Editing an antibody Fv against the Bacilli protein FQV30_17105

The chemical problem at this site on UPF0435 protein FQV30_17105, from Bacilli, was to cover greasy methionine, valine and proline side chains while also satisfying the charged groups, polar side chains and loop backbone among them. The effects given here come from structure prediction, so neither the contacts nor the outcomes were measured, and real binding may differ.

Target sequence: MDLSKPSNENVTFMIEEIKTKLRMVNVDAMKPEHFNASQYEDLRELYEMVAKRDSFSPNEMEAIASELGSLRK

Starting Fv: VH: EVQLQQSGAELVKPGASVKLSCKASGYTFTSHQIHWVKQRPGQGLEWIGLIIPSVDFEYYNEKFKTRATLTVDKSSSTAYMQLSSLTSEDSAVYYCARLHDDGDAYYFAVWGTGTTVTVSS VL: QIVLTQSPALMAASPGEKVTITCSVSSSSSTSPTHWYQQKSETSPKPWIYGTSNLASGVPIRFSGSGSGTSYSLTISSLEAEDAATYYCQQWISQDGTFGGGTKLEIK

Here is the predicted structure of the unmutated complex.
């Protein structure tokens, strides 16, 4: 997957991978079409950080959930 | 004074569901995570999962993910845990606990009063 | 599956004795501070030691915590009768709040 190019497909992929890895149940309201270029890059950085790790502390879980929430605005 | 007041004892039949409450007071409810812990009679503590009231996020121990549901009601500062398809293995005291985060350590600084659930035929 | 093993599961000691309770993690692939909770009969657990070595509010200075890697301990320098309780260690392992099996400490 080439994430260097913004697309609705790439946004959907990254969100679903984060949701799956963190077993999130209430992140369904994110719409790919609401991401501008800056929001896309923020999501990509978050995804890449999450994808590289196997475990998270409770504080890291909260930080990730809050970051996703701020991108939903 | 921070307090977590839990609902009273429950006596239930196998196969039923139960919904336990944990009412928080003495702090801003959305500022801390709420965790749930199980303790069977004469046995140790077992972590069930967490809920973060400020965002729509819950996370569960794999053992409980198909039968436990964590929710909150922000307007009443109350956390809930519903446990379904009960068996005798679910007879236990259930605690809610507030996570303390001082930047360096994350631990359960405040515990609820506990709710005893007894599953019997 | 990474587990925390406490040793011993049950012990008795006399007032004034030094007591050491251990908590071992089954794999060193996860490094996490160890937290300890005291629980007396029919009461909720209380935070006792956090971040491996910090005493929670109100905990007597005869208690101390130490450890690193896969081995952690709670030590009471001179046992008092009120220290009779069950002590649980806890770490964050693979996002889970994993508890040890507990050590029940009784007074002889």
């Amino acid at each position: 997957m080439d994430l260097s190019k913004p697309s609705n497909e790439n946004v959907t992929f990254m969100i679903e991978e984060i949701k799956t890895k963190l077993r999130m149940v209430n992140v369904d309201a994110m719409k790919p079409e609401h991401f501008n270029a800056s929001q896309y890059e923020d999501l990509r950085e978050l995804y890449e950080m999450v994808a590289k790790r196997d475990s998270f502390s409770p504080n890291e879980m909260e930080a990730i959930a809050s970051e996703l929430g701020s991108l939903r605005k | 004074e921070v307090q977590l007041q839990q609902s009273g004892a429950e006596l239930v039949k196998p196969g039923a569901s139960v919904k336990l409450s944990c009412k928080a007071s003495g702090y801003t409810f959305t500022s801390h995570q709420i965790h749930w812990v199980k303790q069977r009679p004469g046995q140790g503590l077992e972590w069930i999962g967490l809920i973060i009231p400020s965002v729509d996020f819950e996370y569960y121990n794999e053992k409980f993910k198909t039968r436990a549901t964590l929710t909150v009601d922000k307007s009443s500062s109350t956390a809930y845990m519903q446990l379904s398809s009960l068996t005798s293995e679910d007879s236990a005291v259930y605690y809610c606990a507030r996570l303390h985060d001082d930047g360096d350590a994350y631990y359960f600084a405040v515990w609820g009063t506990g709710t005893t659930v007894t599953v019997s035929s | 599956q990474i587990v925390l093993t406490q040793s011993p599961a049950l012990m008795a000691a006399s007032p004034g004795e030094k007591v050491t309770i251990t908590c071992s993690v089954s794999s060193s692939s996860s490094t996490s501070p160890t937290h300890w909770y005291q629980q007396k009969s029919e009461t909720s657990p209380k935070p006792w030691i956090y971040g491996t070595s910090n005493l929670a509010s109100g905990v007597p200075i005869r208690f101390s915590g130490s450890g690193s890697g896969t081995s952690y301990s709670l030590t009471i320098s001179s046992l008092e009768a009120e220290d009779a309780a069950t002590y649980y260690c806890q770490q964050w392992i693979s996002q889970d709040g994993t508890f040890g099996g507990g050590t029940k400490l009784e007074i002889k």

Binder residues are marked HC (heavy chain) or LC (light chain), and unmarked residues belong to the target. Numbering runs sequentially along each chain, without an antibody numbering scheme.

In the starting model, CDR-H2 lay across the target's Leu22 to Asn26 stretch and the helix bearing Met61, Glu62, Ala65 and Ser66. HC Gln33, HC Leu99 and LC Trp92 gathered around Pro58, CDR-H3 reached Ser57 and Asn59, and HC Glu62 formed a salt bridge with Arg23. This design was the first lead, and each candidate was made from the current lead and compared with it.

The first candidate changed HC Ile52 to Phe in CDR-H2, where the isoleucine packed against target Glu62. It ranked lower. The model could not place the complex reliably, leaving no new contacts to interpret, though a rigid ring may have been too bulky beside the helix.

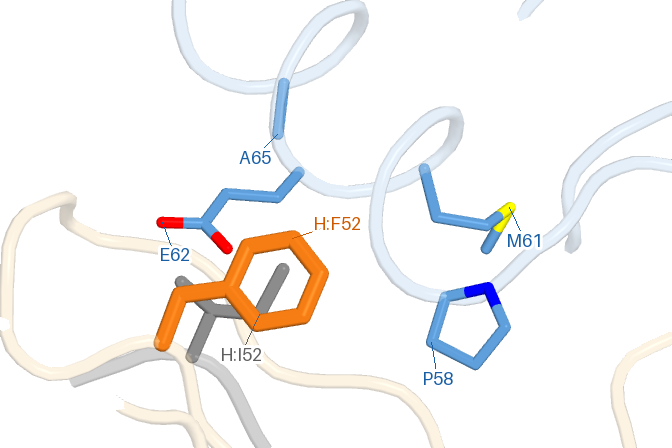
HC Ile52 to Phe near Pro58, Met61, Glu62 and Ala65, with the old side chain gray, the new one orange and target residues blue. Here and below, any dashes link polar atoms that lie close in one sampled model; the text counts only contacts that most of the models share.

HC Ile52 to Tyr replaced the same contact with Glu62. The predicted effect was negative, and the binding arrangement was again uncertain. A hydroxyl can donate a hydrogen bond to a carboxylate, but that possibility apparently did not make up for the ring.

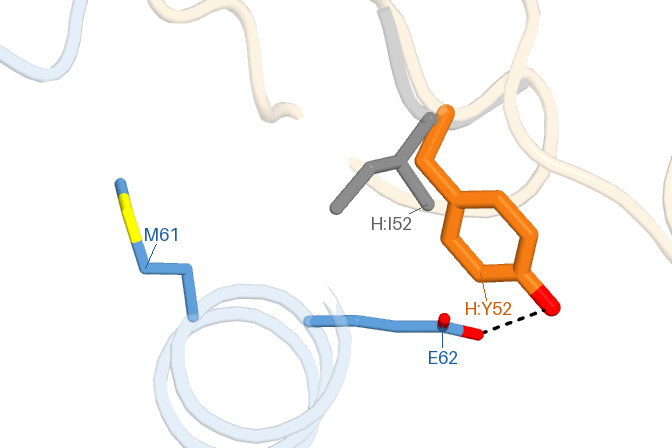
HC Ile52 to Tyr beside target Met61 and Glu62.

Next, HC Ile52 to Glu was paired with HC Val55 to Trp, whose original side chains rested on Glu62 and Ser66 respectively. The pair was predicted to be damaging, and no dependable pose emerged. Repulsion from Glu62 or crowding by the indole could have been responsible, but the two could not be separated.

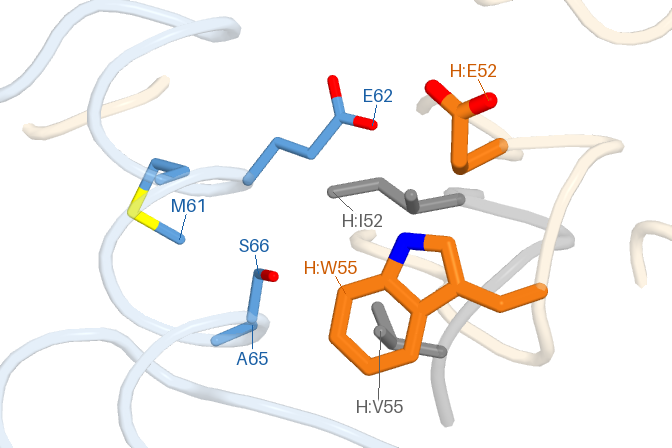
HC Ile52 to Glu and HC Val55 to Trp, with target Met61, Glu62, Ala65 and Ser66.

In CDR-L3, LC Ser94 to Thr altered a residue that only grazed target Ser55. The edit was predicted to be tolerated, with no real gain, and was not kept. The threonine made a backbone hydrogen bond to Arg23, which evidently counted for little at this edge of the interface.

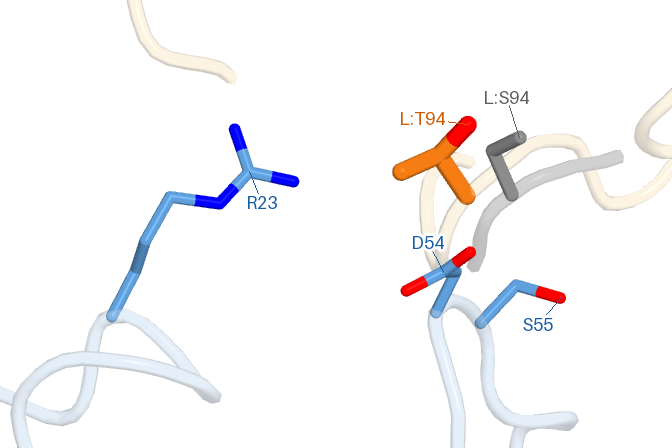
LC Ser94 to Thr near target Arg23, Asp54 and Ser55.

HC Gln33 to Trp replaced a CDR-H1 residue that packed on Pro58 and hydrogen bonded to both the Pro58 backbone and Glu62. This candidate was expected to be a weaker binder. Its docking was too uncertain to describe, but a bulky indole probably could not reproduce the bonds of a slender, flexible amide.

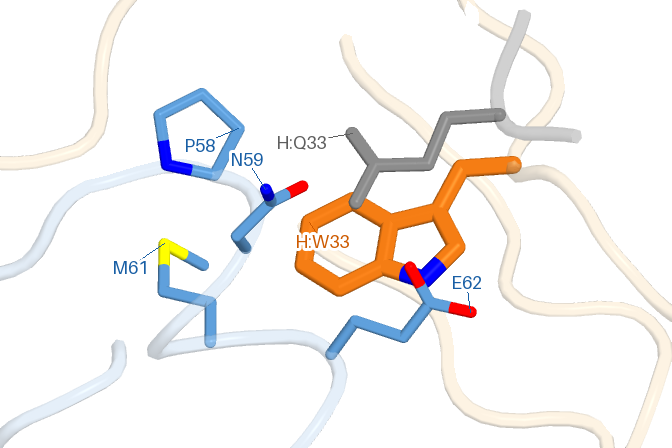
HC Gln33 to Trp among target Pro58, Asn59, Met61 and Glu62.

LC Ser94 to Arg put a long, charged side chain in place of the serine that brushed Ser55. It ranked about level with the current lead, which stayed. The modelled pose was unreliable, so the tie deserved caution and no pairing with nearby Asp54 could be claimed.

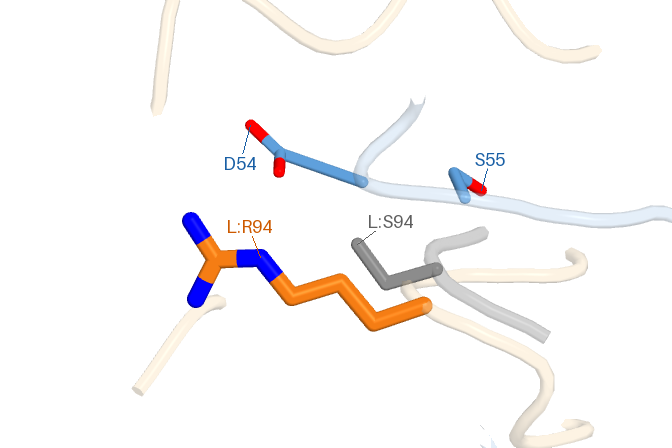
LC Ser94 to Arg beside target Asp54 and Ser55.

Another candidate combined HC Gln33 to Lys with HC Phe57 to Met. The glutamine had bonded to Pro58 and Glu62, while the CDR-H2 phenylalanine had packed on Met24 and Ala65. The combination was inferior by the score and yielded no trustworthy complex. Losing the glutamine's bonding pattern was a plausible cause, although the methionine could also have contributed.

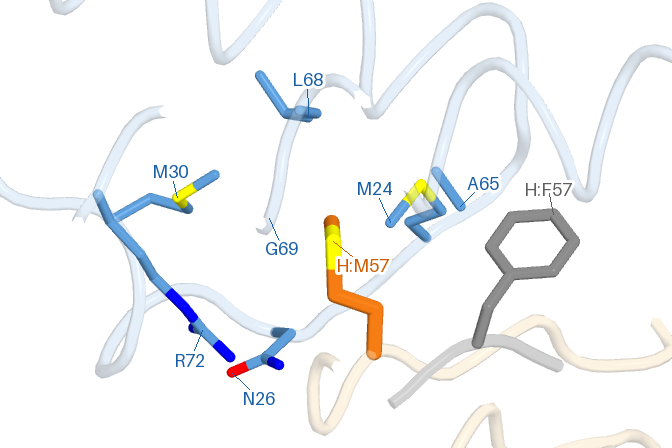
HC Phe57 to Met, with target residues including Met24, Asn26 and Ala65.

HC Phe57 to Val, made alone, shrank the side chain lying on Met24 and Ala65. It ranked far higher and became the current lead. Valine kept both contacts and added Val27. Nearby, the HC Asp56 backbone gained a hydrogen bond to Asn26, and HC Glu58 packed on Val25 and bonded to it backbone to backbone. The smaller hydrophobe probably let CDR-H2 settle close enough to pair with the target loop.

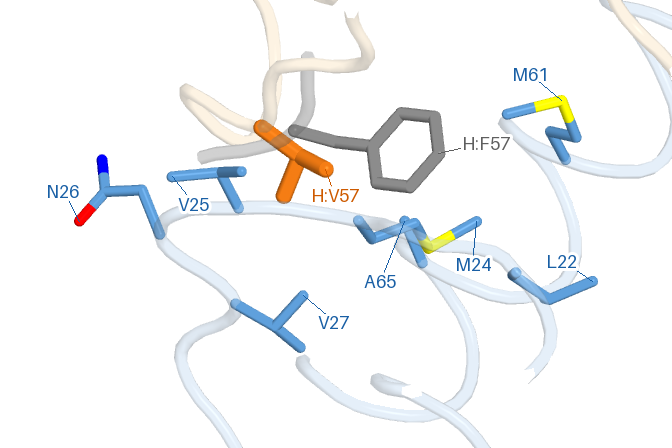
HC Phe57 to Val near target Met24, Val25, Asn26, Val27 and Ala65.

On that background came HC Tyr106 to Glu in CDR-H3, where the ring had been lying against Ser57, Pro58 and Asn59. The edit was predicted to be advantageous and was carried forward. Glutamate hydrogen bonded to Ser57, Asn59 and the Asn59 backbone, and still packed on Asn59. These residues sit at the start of a helix, where free backbone NH groups generally welcome a carboxylate. That benefit apparently outweighed a cost at HC Asp101, which lost its bond to Asn59 and sat near the like charge of target Glu62.

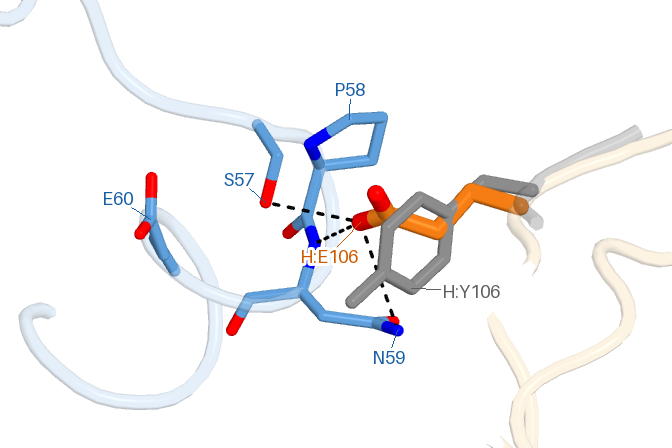
HC Tyr106 to Glu beside target Ser57, Pro58, Asn59 and Glu60.

LC Gly97 to Ala added a methyl group at a CDR-L3 position with no steady hold on the target. The predicted effect was neutral, and the glycine stayed. Alanine made no lasting contact either, and LC Gln95 lost a hydrogen bond to the Leu22 backbone without evident penalty.

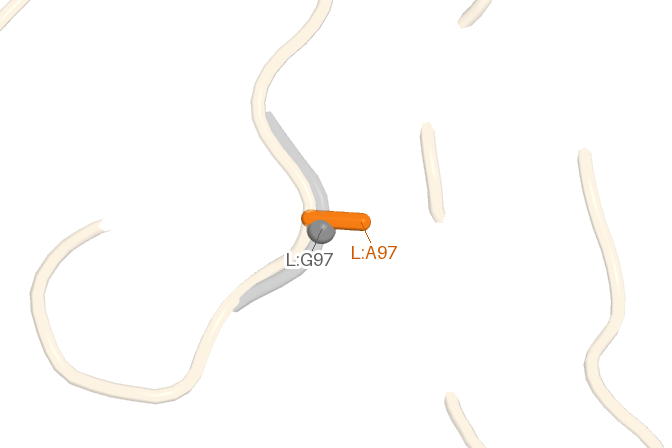
LC Gly97 to Ala, with no target residue close enough to be drawn.

HC Gln33 to Asn was then tried with HC Asp101 to Lys, shortening the amide that bonded to Pro58 and Glu62 and reversing the charge near Glu62. The candidate ranked lower. Lysine formed a salt bridge with target Glu62, but asparagine only skimmed Pro58 and Glu62, and LC Gln95 lost a bond to the Phe56 backbone. The shorter amide probably lacked the necessary reach, though neither edit was tested alone.

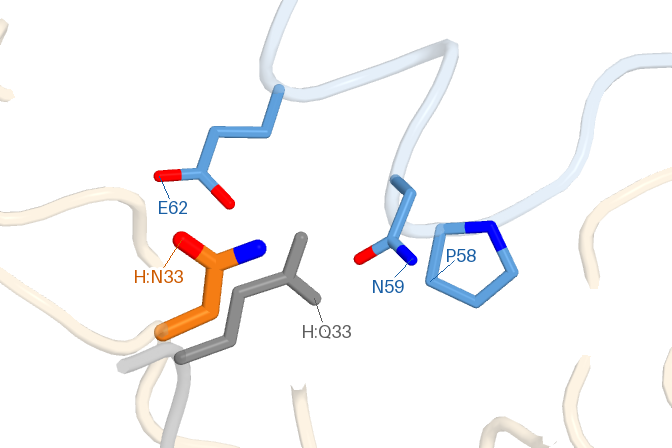
HC Gln33 to Asn near target Pro58, Asn59 and Glu62.

HC Leu50 to Tyr and LC Ser94 to Gly together changed two residues in light contact with the target, the CDR-H2 leucine at Met61 and the serine by then at Arg23. The result was expected to be a stronger binder and took over as the current lead. Tyrosine just reached Pro58 and Met61, and glycine just reached Ser55 and Phe56. HC Glu62 gained packing on Arg23, while LC Gln95 lost its packing on Ser55 and its bond to the Phe56 backbone. These shifts did not clearly explain the gain, and neither edit could be credited separately.

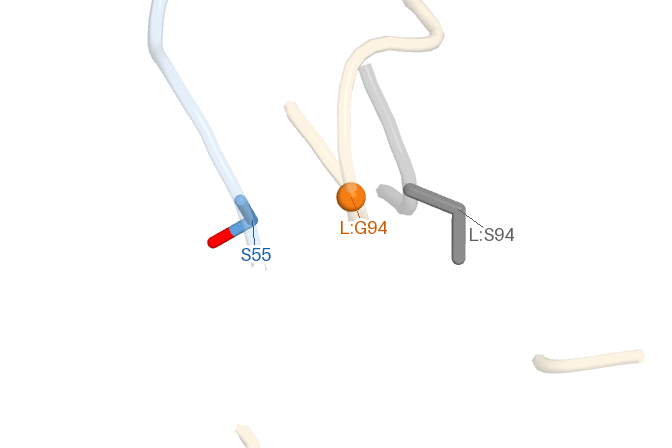
LC Ser94 to Gly beside target Ser55.

HC Glu106 to Arg reversed the charge of the residue bonded to Ser57 and Asn59. The predicted effect was strongly negative, and the model found no convincing placement. Arginine's side chain donates hydrogen bonds, so it was probably a poor match for a helix start that offered donors of its own.

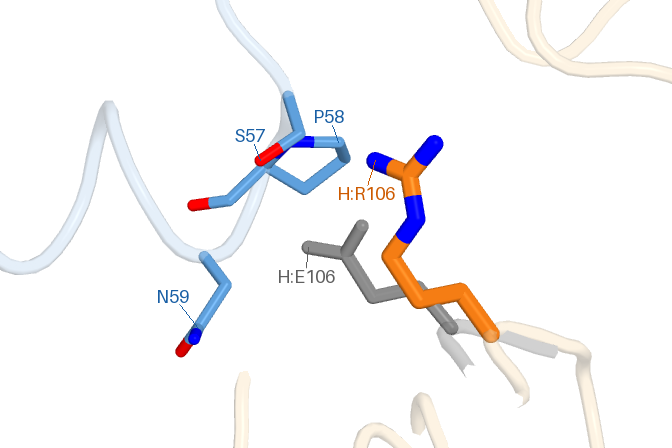
HC Glu106 to Arg near target Ser57, Pro58 and Asn59.

Within CDR-H2, HC Ser54 to Gly accompanied HC Tyr59 to Thr. The serine scarcely met Glu62, whereas the tyrosine packed on Leu22, Arg23 and Met61 and hydrogen bonded to Arg23. By the score, this candidate was inferior. Glycine had no steady contact, and threonine bonded to the Leu22 and Arg23 backbones but packed only on Met61. Although HC His35 and HC Tyr50 gained packing on Pro58, the bonds from HC Asp56 to Asn26 and LC Gln95 to Leu22 disappeared. Losing the ring's broad coverage was a likely cause, but a more flexible loop may also have mattered.

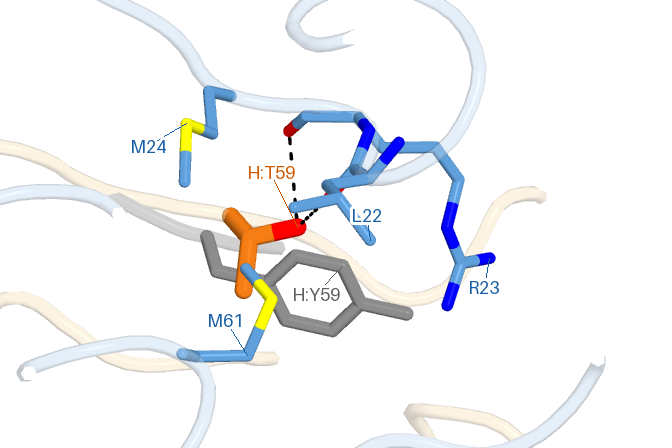
HC Tyr59 to Thr among target Leu22, Arg23, Met24 and Met61.

HC Val57 to Ala with HC Tyr59 to Gln trimmed the valine on Met24, Val27 and Ala65 and removed the ring on Leu22, Arg23 and Met61. This was predicted to be severely damaging. Alanine made only glancing contacts, glutamine merely bonded to the Leu22 backbone, and HC Asp56 again lost its bond to Asn26. Together the edits probably left too much hydrophobic surface uncovered.

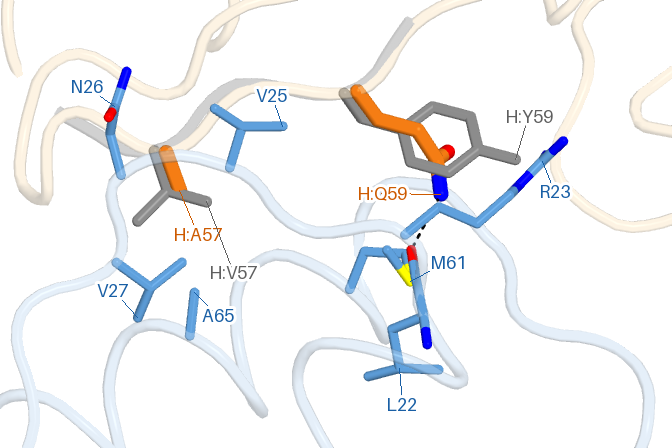
HC Val57 to Ala and HC Tyr59 to Gln, with target residues including Leu22, Arg23, Val27, Met61 and Ala65.

HC Ile52 to Trp placed an indole where isoleucine packed on Glu62. The candidate ranked far lower. Tryptophan packed on both Glu62 and Ala65, while LC Gln95 lost its bond to the Leu22 backbone. The contacts alone did not explain so large a drop, but the result agreed with Phe and Tyr in suggesting little room for a ring.

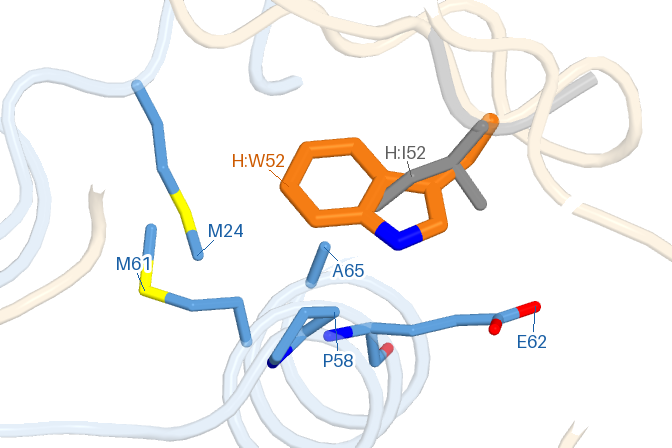
HC Ile52 to Trp near target Met24, Pro58, Met61, Glu62 and Ala65.

The best design overall carried HC Phe57 to Val, HC Tyr106 to Glu, HC Leu50 to Tyr and LC Ser94 to Gly. It ranked far higher than the start, and its interface was predicted with confidence.

Final Fv: VH: EVQLQQSGAELVKPGASVKLSCKASGYTFTSHQIHWVKQRPGQGLEWIGYIIPSVDVEYYNEKFKTRATLTVDKSSSTAYMQLSSLTSEDSAVYYCARLHDDGDAEYFAVWGTGTTVTVSS VL: QIVLTQSPALMAASPGEKVTITCSVSSSSSTSPTHWYQQKSETSPKPWIYGTSNLASGVPIRFSGSGSGTSYSLTISSLEAEDAATYYCQQWIGQDGTFGGGTKLEIK

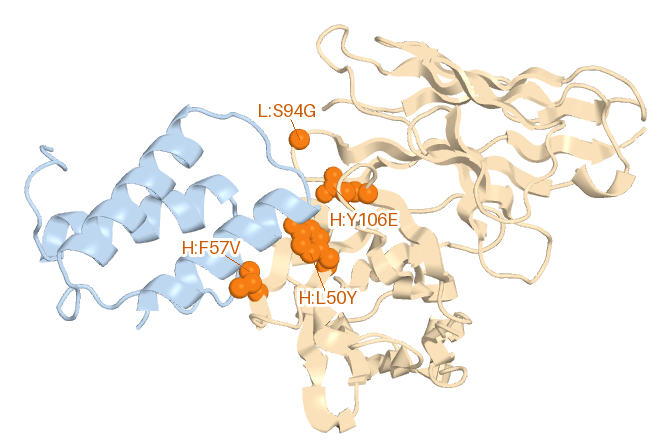
The whole final complex, with the target pale blue, the binder pale orange and side chains that differ from the start as orange spheres.

For this target, the predictions most clearly favored a compact, branched hydrophobe at HC 57, covering Met24, Val27 and Ala65 while the neighboring backbone bonded to Val25 and Asn26, and a carboxylate at HC 106 facing Ser57 and Asn59. They also favored keeping isoleucine at HC 52 against Glu62, glutamine at HC 33 between Pro58 and Glu62, and, on the evidence of paired edits, tyrosine at HC 59 across Leu22, Arg23 and Met61. HC Tyr50 and LC Gly94 were supported only as a pair. The final model also had HC Leu99 and LC Trp92 on Pro58, LC Gln95 on Phe56 and Met61, and HC Glu62 and LC Asp96 forming salt bridges with Arg23, although none of these was varied.

The predictions argued against aromatic rings at HC 52, tryptophan at HC 33, arginine at HC 106, and trimming HC 57 and HC 59 together. An extra hydrogen bond or salt bridge was not enough by itself, and the favored side chains were those whose size and polarity matched the patch beneath them.